# Nanobody mutations against a sulfocyanin-like protein

Target, a sulfocyanin-like C-terminal domain-containing protein from Gemmatimonadota (possibly a single domain of it): MTRRFCVLVGMAMVSVRAGMAQNPPAPPPPPPQAPPAAAPARPAPTTQSPQIDCNWLSVDSATKTATFQLTAGLTALNSALNFNGFKDGGLTVTVPVNWNVVIQFTNHDGMLPHSAEVIDTVKPMPAGPLDPAFPRAMTVRLTQGLGSGEKDTIRFTASKAGSYLIFCGVPGHGLAGMWLHLRVSATDKQPTLTATSSAGR

Starting nanobody: QVQLVESGGGLVQPGGRLRLSCAASGFLSGILFAQWYRQSPGTERELVAAILIKNDKTDYGDSVKGRFTISRDNAKTTVYLEMNSLKPEDTATYYCSAITRRGQYWGRGTQVTVSS

The predicted pose of the binder on its target:
């Protein structure tokens, strides 16, 4: 089933499972393995919408904090000019107004630099970065971008309800479709992550 | 690799027109978008215009919107910058740039001087 919608409620405690074995039984030996079979790996997934990973968004209701994992060039889509495998606003992050927003940026593109900022919704898409819509709502090296494997964290308070973009500030990338929607909602009580069927044009 | 050669710069009076050309050679099918930059002595390089190769979407720096137009030819080997209503503030070295999956490539630049 293709996931198009994630609603996260409560504390996002990722597997603090005590997997610590206090009394380990003897592990079984691994079976001997043949070399990986060549055929067939899997059917070609040709018509499916991009998949949301609900672990990209975590929520701490006690602090009213939404944390979003933003990955530049996660897939090959759009010559890797994508966030999380989406282009042209195909993914929407929704946060309630006055929540704290944490965006954990990673550049997964092996070749091109990327950055991120939150800007007011604008059309047509600009060729270069704009001033962020919220104080400090951008990565370091906004114009030059971060190199392969580099990370940065954006932190801001979503103090004004409205429609925004999460936008790559490296010149040309946003014009090419490297942006997502961010909605700051006066009415929603919970952060959400949604994919739209009109995205990716 | 991609090589870029700019031409068309020169001396022009305020209010005048120029057309810059950027001839591209090498691995042309890898170009995702092209840009014009400019730089005056003692300043940082400034984005002037950009064009997306796949669909010809464009955008411009605020200081040149409405006066400059980026375009390319039918053969997709040359990128142009039409400059109208030139001002002394437009005096700079103009650089063409092409962006591929492997990085950004630059020409050597062409001088534009706007003076009475």
């Amino acid at each position: 089933m293709t996931r198009r919608f994630c609603v996260l409620v409560g504390m996002a405690m990722v597997s603090v499972r005590a997997g610590m074995a206090q009394n380990p039984p003897a592990p079984p030996p691994p079976p001997p393995q043949a070399p990986p079979a060549a055929a067939p790996a899997r059917p070609a997934p040709t018509t499916q919408s991009p998949q949301i990973d609900c672990n990209w968004l975590s929520v701490d209701s006690a602090t009213k904090t939404a944390t979003f994992q933003l990955t530049a060039g996660l897939t090959a889509l759009n010559s890797a000019l994508n966030f999380n495998g989406f282009k042209d606003g195909g993914l929407t992050v929704t946060v309630p107004v006055n929540w704290n927003v944490v965006i954990q940026f990673t550049n997964h593109d092996g070749m091109l630099p990327h950055s991120a900022e939150v800007i007011d919704t604008v059309k047509p898409m600009p060729a270069g970065p704009l001033d962020p819509a919220f104080p400090r709502a951008m990565t370091v090296r906004l114009t030059q971008g971060l190199g392969s494997g580099e990370k940065d964290t954006i932190r801001f308070t979503a103090s004004k309800a409205g429609s925004y973009l999460i936008f790559c500030g490296v010149p040309g990338h946003g014009l090419a479709g490297m942006w997502l929607h961010l909605r700051v909602s006066a009415t929603d009580k919970q952060p959400t992550l949604t994919a739209t069927s009109s995205a990716g044009r | 690799q991609v090589q870029l050669v700019e031409s068309g710069g020169g001396l022009v009076q305020p209010g005048g027109r120029l057309r810059l050309s950027c001839a591209a050679s090498g691995f042309l099918s890898g170009i995702l978008f092209a840009q014009w930059y400019r730089q005056s002595p003692g300043t940082e390089r400034e984005l002037v215009a950009a064009i997306l190769i796949k669909n010809d979407k464009t955008d411009y720096g605020d200081s040149v919107k409405g006066r400059f137009t980026i375009s390319r030819d039918n053969a997709k080997t040359t990128v142009y910058l039409e400059m109208n209503s030139l001002k002394p503030e437009d005096t700079a070295t103009y650089y063409c740039s092409a962006i591929t999956r492997r990085g950004q490539y630059w020409g050597r630049g062409t001088q534009v001087t706007v003076s009475s």

The site comprised target loops around Ser79, Asp109 to Leu112, Met125 to Gly128 and Pro171 to Gly172, along with the helical residues His173, Leu175 and Ala176. All structures and outcomes here were computed, and none was measured. Each round mutated the template, the best nanobody so far. Numbering is sequential along each chain, rather than by an antibody scheme.

## Round 1: Arg102Pro

The predicted effect of Arg102Pro was strongly negative. In CDR3, arginine had packed against target Met111, which proline only grazed. Proline also restricts the backbone, and may have distorted the loop beside the binder's salt-bridging Arg101.

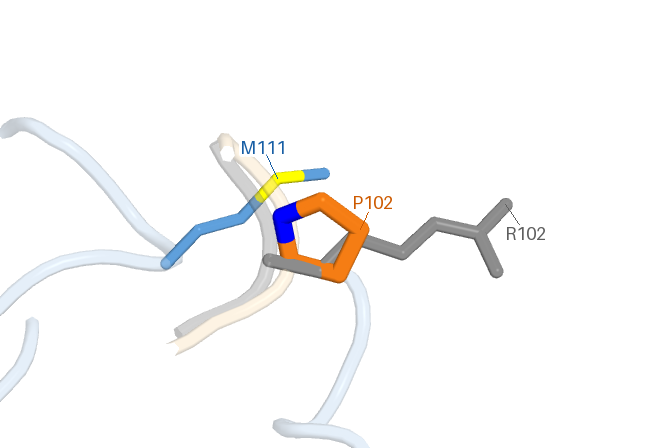
Arg102Pro near Met111, with the old side chain gray, the new one orange and target residues blue. These views use one predicted model apiece and draw its polar contacts as dashes; the text goes by what most predictions agree on, which may be fewer bonds.

## Round 2: Leu32Ala

Leu32Ala greatly reduced predicted binding. The CDR1 leucine had rested against target Ser79, and the variant could not be placed reliably. A methyl group was probably too short to fill the same space.

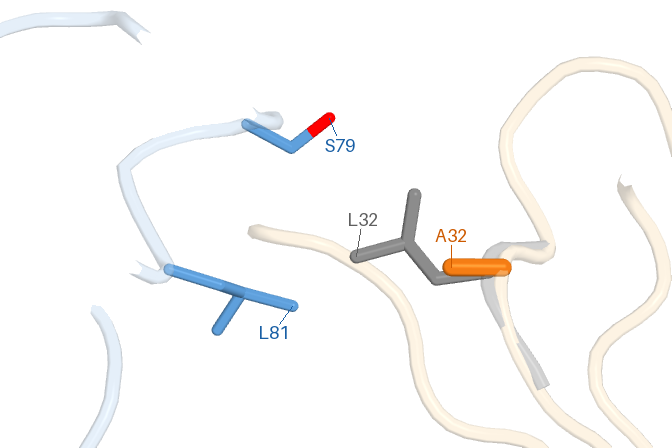
Leu32Ala overlaid on the template's pose, beside target Ser79 and Leu81.

## Round 3: Leu52Phe/Lys54Ile

With Leu52Phe/Lys54Ile in CDR2, the modelled interface deteriorated sharply and no dependable pose emerged. Leu52 had packed on target Ala176, while Lys54 had no consistent partner. A ring may have crowded the helix, but the mutations' effects could not be separated.

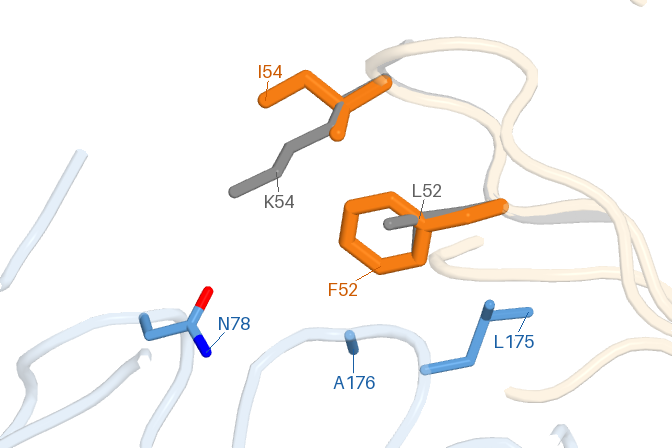
Leu52Phe/Lys54Ile overlaid on the template's pose, near target Asn78, Leu175 and Ala176.

## Round 4: Asp59Pro

Asp59Pro was predicted to be highly damaging. This CDR2 aspartate had packed against target Pro126 and Ala127 and hydrogen-bonded to the Ala127 backbone. Proline has no polar side chain and could disrupt the binder's strand, either of which might explain why the pose became uncertain.

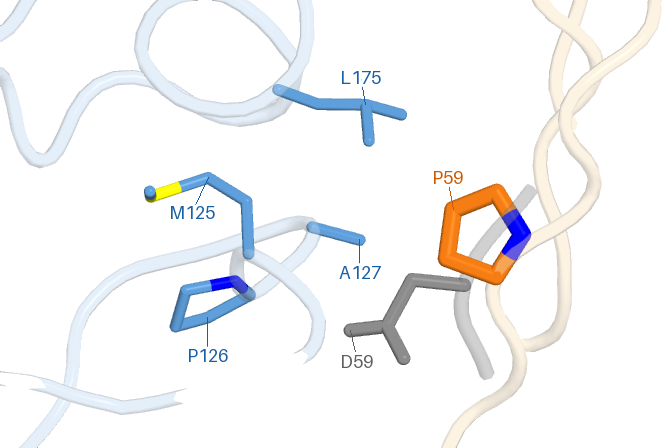
Asp59Pro beside target Met125, Pro126, Ala127 and Leu175.

## Round 5: Arg101Val

Predicted binding fell steeply with Arg101Val. From CDR3, arginine had formed a salt bridge with target Asp109, hydrogen-bonded to the Ser79 backbone and packed on Ser79 and Met111. The variant had no reliable placement, plausibly because valine lacks the reach, charge and donor groups these interactions need.

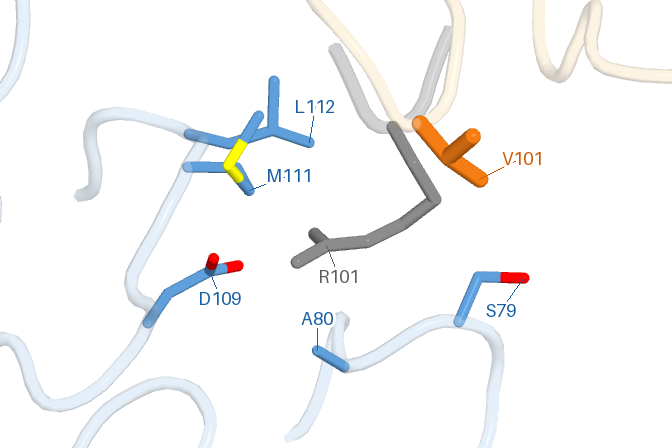
Arg101Val overlaid on the template's pose, near target Ser79, Asp109 and Met111.

## Round 6: Phe33Tyr

Phe33Tyr had a large negative predicted effect and left the pose unresolved. The CDR1 phenylalanine had lain against target Pro171, Gly172 and His173. Tyrosine adds only a hydroxyl, suggesting that this spot had little room for extra length or a buried polar group.

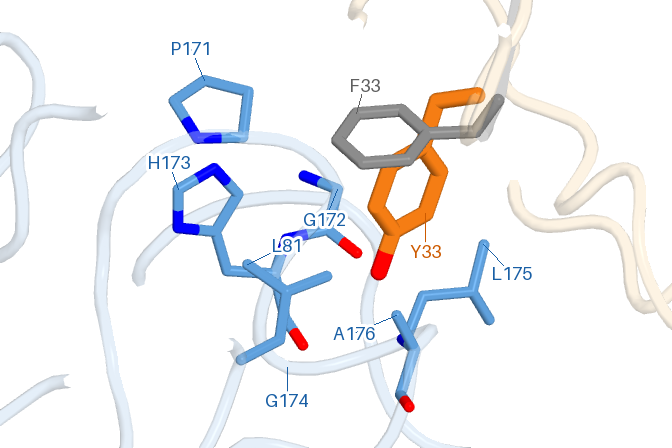
Phe33Tyr overlaid on the template's pose, near target Pro171, Gly172 and His173.

## Round 7: Leu32Ala/Lys57Leu

The modelled interface deteriorated severely with Leu32Ala/Lys57Leu, and no trustworthy pose remained. Leu32 had packed on target Ser79, while Lys57 in CDR2 had only brushed target Leu175. Leu32Ala was already very damaging alone, so all that could be said of Lys57Leu was that it offered no rescue.

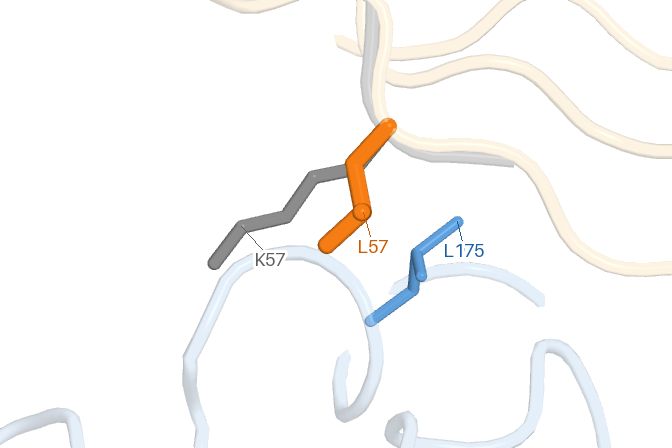
Lys57Leu overlaid on the template's pose, beside target Leu175.

## Round 8: Gln35Tyr/Lys57Ile

Gln35Tyr/Lys57Ile was predicted to be very damaging. In CDR1, tyrosine kept glutamine's hydrogen bond to the target Pro171 backbone and added packing on that residue. Ile57 packed on target Leu175, which lysine had scarcely reached. The pose shifted, bringing binder Phe33 against target Leu81 and Ala176, and binder Ile99 against target Leu112. These gains did not explain the outcome, and neither mutation could be singled out.

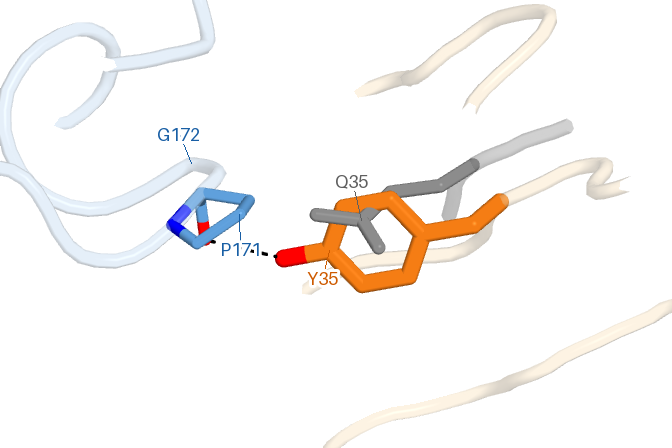
Gln35Tyr beside target Pro171 and Gly172.

## Round 9: Leu52Trp

Leu52Trp markedly reduced predicted binding. Leucine's packing on target Ala176 gave way to an uncertain pose. This single mutation supported the idea that a bulky aromatic side chain fits poorly against the target helix.

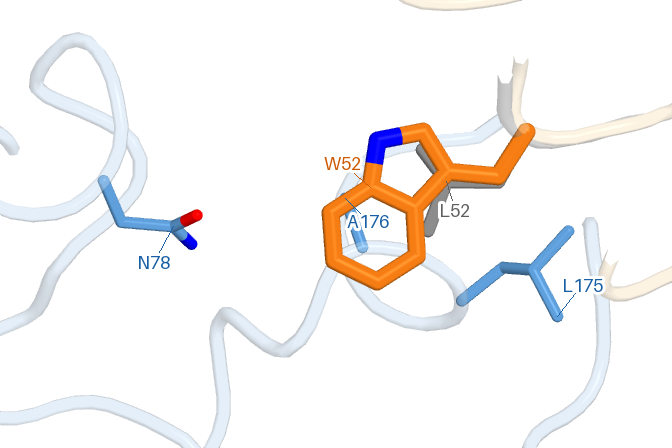
Leu52Trp overlaid on the template's pose, near target Asn78, Leu175 and Ala176.

## Round 10: Phe33His

The predicted effect of Phe33His was heavily negative, with no reliable pose to replace phenylalanine's packing on target Pro171, Gly172 and His173. Histidine is smaller than phenylalanine, so size alone could not explain both this result and tyrosine's. Polarity was the likelier shared liability.

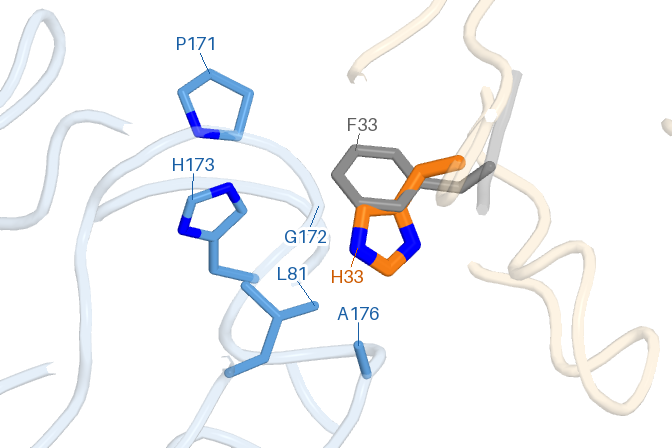
Phe33His near target Pro171, Gly172 and His173.

## Round 11: Leu32Val

Leu32Val was also predicted to be severely damaging, and the variant could not be positioned with confidence. Valine is hydrophobic but shorter than leucine and branched nearer the backbone. Together with alanine, it suggested that packing on target Ser79 depended on leucine's reach.

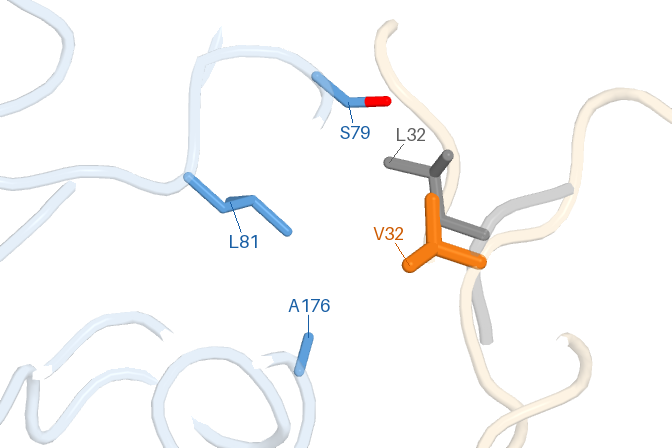
Leu32Val near target Ser79, Leu81 and Ala176.

## Round 12: Phe33Leu

Phe33Leu improved predicted binding and entered the template. The pose shifted, and leucine packed only on target Gly172, whereas phenylalanine had also met Pro171 and His173. A smaller side chain that stayed nonpolar, unlike histidine, may have let the binder settle more comfortably against the exposed glycine backbone.

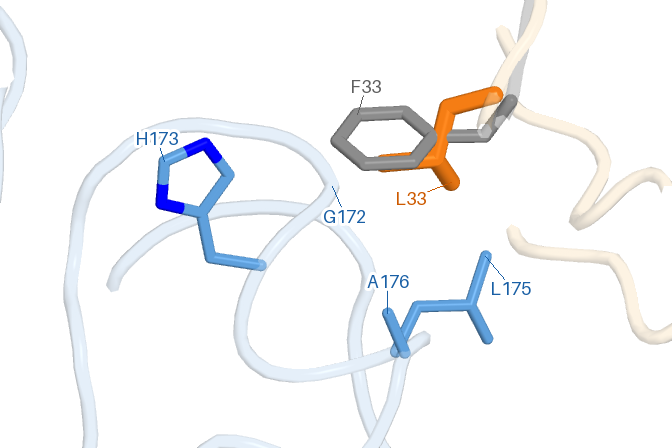
Phe33Leu near target Gly172, His173, Leu175 and Ala176, with the old binder laid onto the new pose.

## Round 13: Leu32Ala/Leu52Lys

Leu32Ala/Leu52Lys reduced predicted binding drastically. The leucines had packed on target Ser79 and Ala176, respectively, and without them no pose was dependable. A charge might suit the nonpolar helix surface poorly, but Leu32Ala could have accounted for the whole loss.

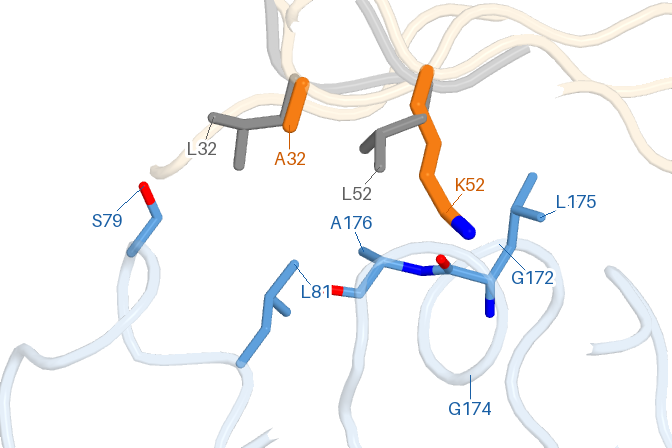
Leu32Ala/Leu52Lys overlaid on the template's pose, near target Ser79, Leu175 and Ala176.

## Round 14: Arg102Gln

Arg102Gln was predicted to be advantageous and joined Phe33Leu in the template. Glutamine made only glancing contact with target Met111, where arginine had packed, so the contacts did not explain the gain. Proline had given up the same packing, which suggested that its penalty came from backbone restriction instead.

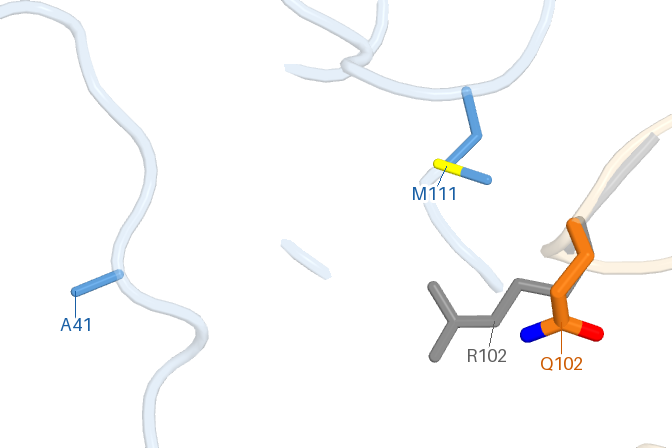
Arg102Gln near target Ala41 and Met111.

## Round 15: Gln104Tyr

The modelled interface deteriorated greatly with Gln104Tyr. The CDR3 glutamine had just skimmed target Leu112, whereas tyrosine packed on Leu112 and Pro113 and hydrogen-bonded to His173. However, the pose shifted, and framework Leu47 lost the packing it had by then acquired on target Pro171. The ring may have won local contacts at the expense of the overall fit.

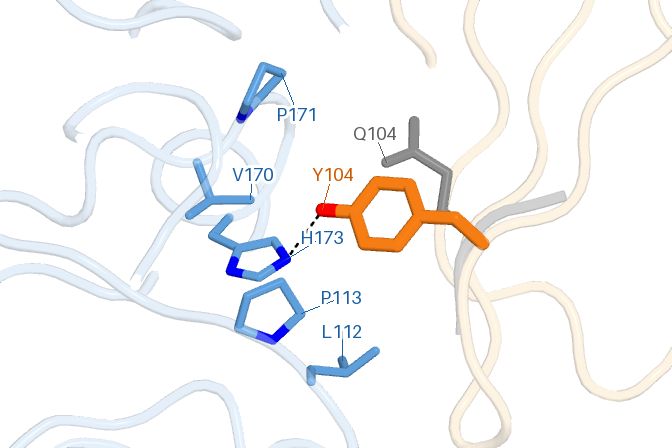
Gln104Tyr near target Leu112, Pro113, Pro171 and His173, with the old binder laid onto the new pose.

## Round 16: Ile99Thr

Ile99Thr left predicted binding essentially unchanged, and the template kept isoleucine. Both side chains packed from CDR3 on target Leu112, perhaps because they share a branched shape. Binder Leu47 again lost its contact with target Pro171, so that loss alone was unlikely to explain the penalty for Gln104Tyr.

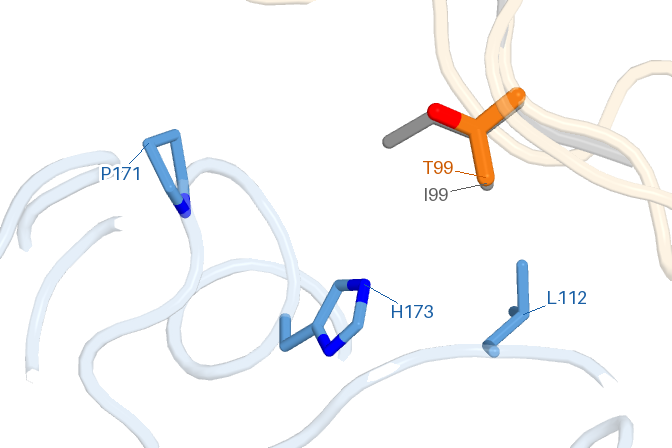
Ile99Thr near target Leu112, Pro171 and His173.

## Round 17: Ala50Val/Leu52Ile

The predicted effect of Ala50Val/Leu52Ile was positive, and both CDR2 mutations were kept. Valine packed on target Ala127 and Leu175, which alanine had hardly reached. Isoleucine preserved leucine's contact with target Ala176 and added Leu175. Compact branched side chains seemed to fill this nonpolar patch better, although neither mutation was tested alone.

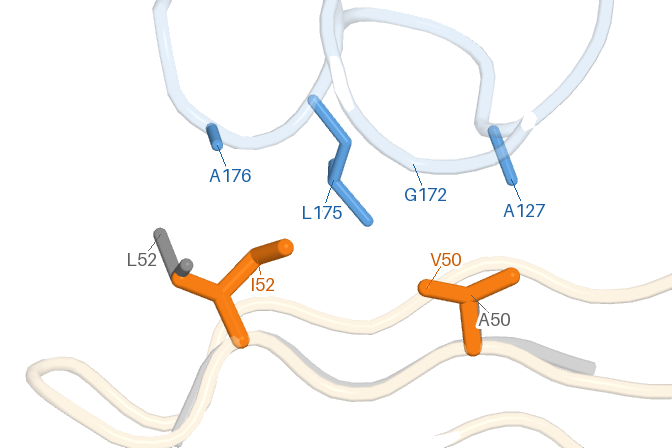
Ala50Val/Leu52Ile near target Ala127, Gly172, Leu175 and Ala176.

## The resulting design

The best design carried Phe33Leu/Ala50Val/Leu52Ile/Arg102Gln. Its interface was modelled with confidence, and its predicted binding was greatly improved over the start. In this model, the unmutated Lys54 hydrogen-bonded to target Asn78, and Lys57 packed on target Leu175.

Best nanobody: QVQLVESGGGLVQPGGRLRLSCAASGFLSGILLAQWYRQSPGTERELVAVIIIKNDKTDYGDSVKGRFTISRDNAKTTVYLEMNSLKPEDTATYYCSAITRQGQYWGRGTQVTVSS

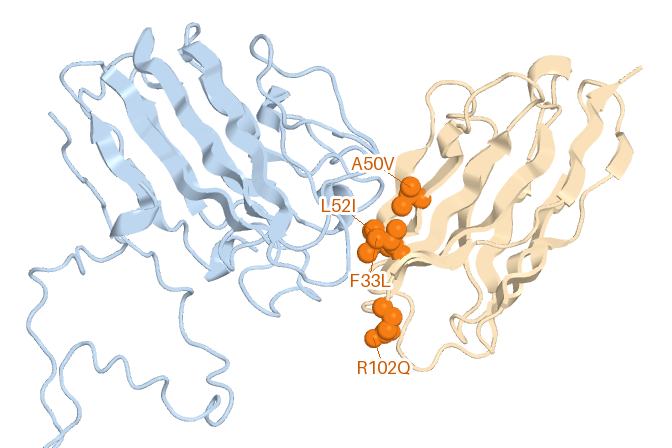
The whole complex, with the target pale blue, the binder pale orange and side chains that differ from the start as orange spheres.

## What this target wants from a binder

The predictions favored keeping the binder's polar anchors: Arg101 for target Asp109 and the Ser79 backbone, and Asp59 for the Ala127 backbone. Gln35 bonded to the target Pro171 backbone, though its importance was never isolated.

Around these, they favored well-fitted aliphatic side chains: Leu32 against target Ser79, Leu33 against Gly172, and the Val50/Ile52 pair across Ala127, Leu175 and Ala176. Binder position 99 accepted either isoleucine or threonine against target Leu112, and position 102 did best with glutamine despite little contact.

They disfavored shortening binder residues 32 or 101, polar rings at 33, tryptophan at 52, tyrosine at 104, and proline at 59 or 102. Added contacts were a poor guide when the pose moved, as both Gln35Tyr/Lys57Ile and Gln104Tyr gained them while predicted binding fell sharply.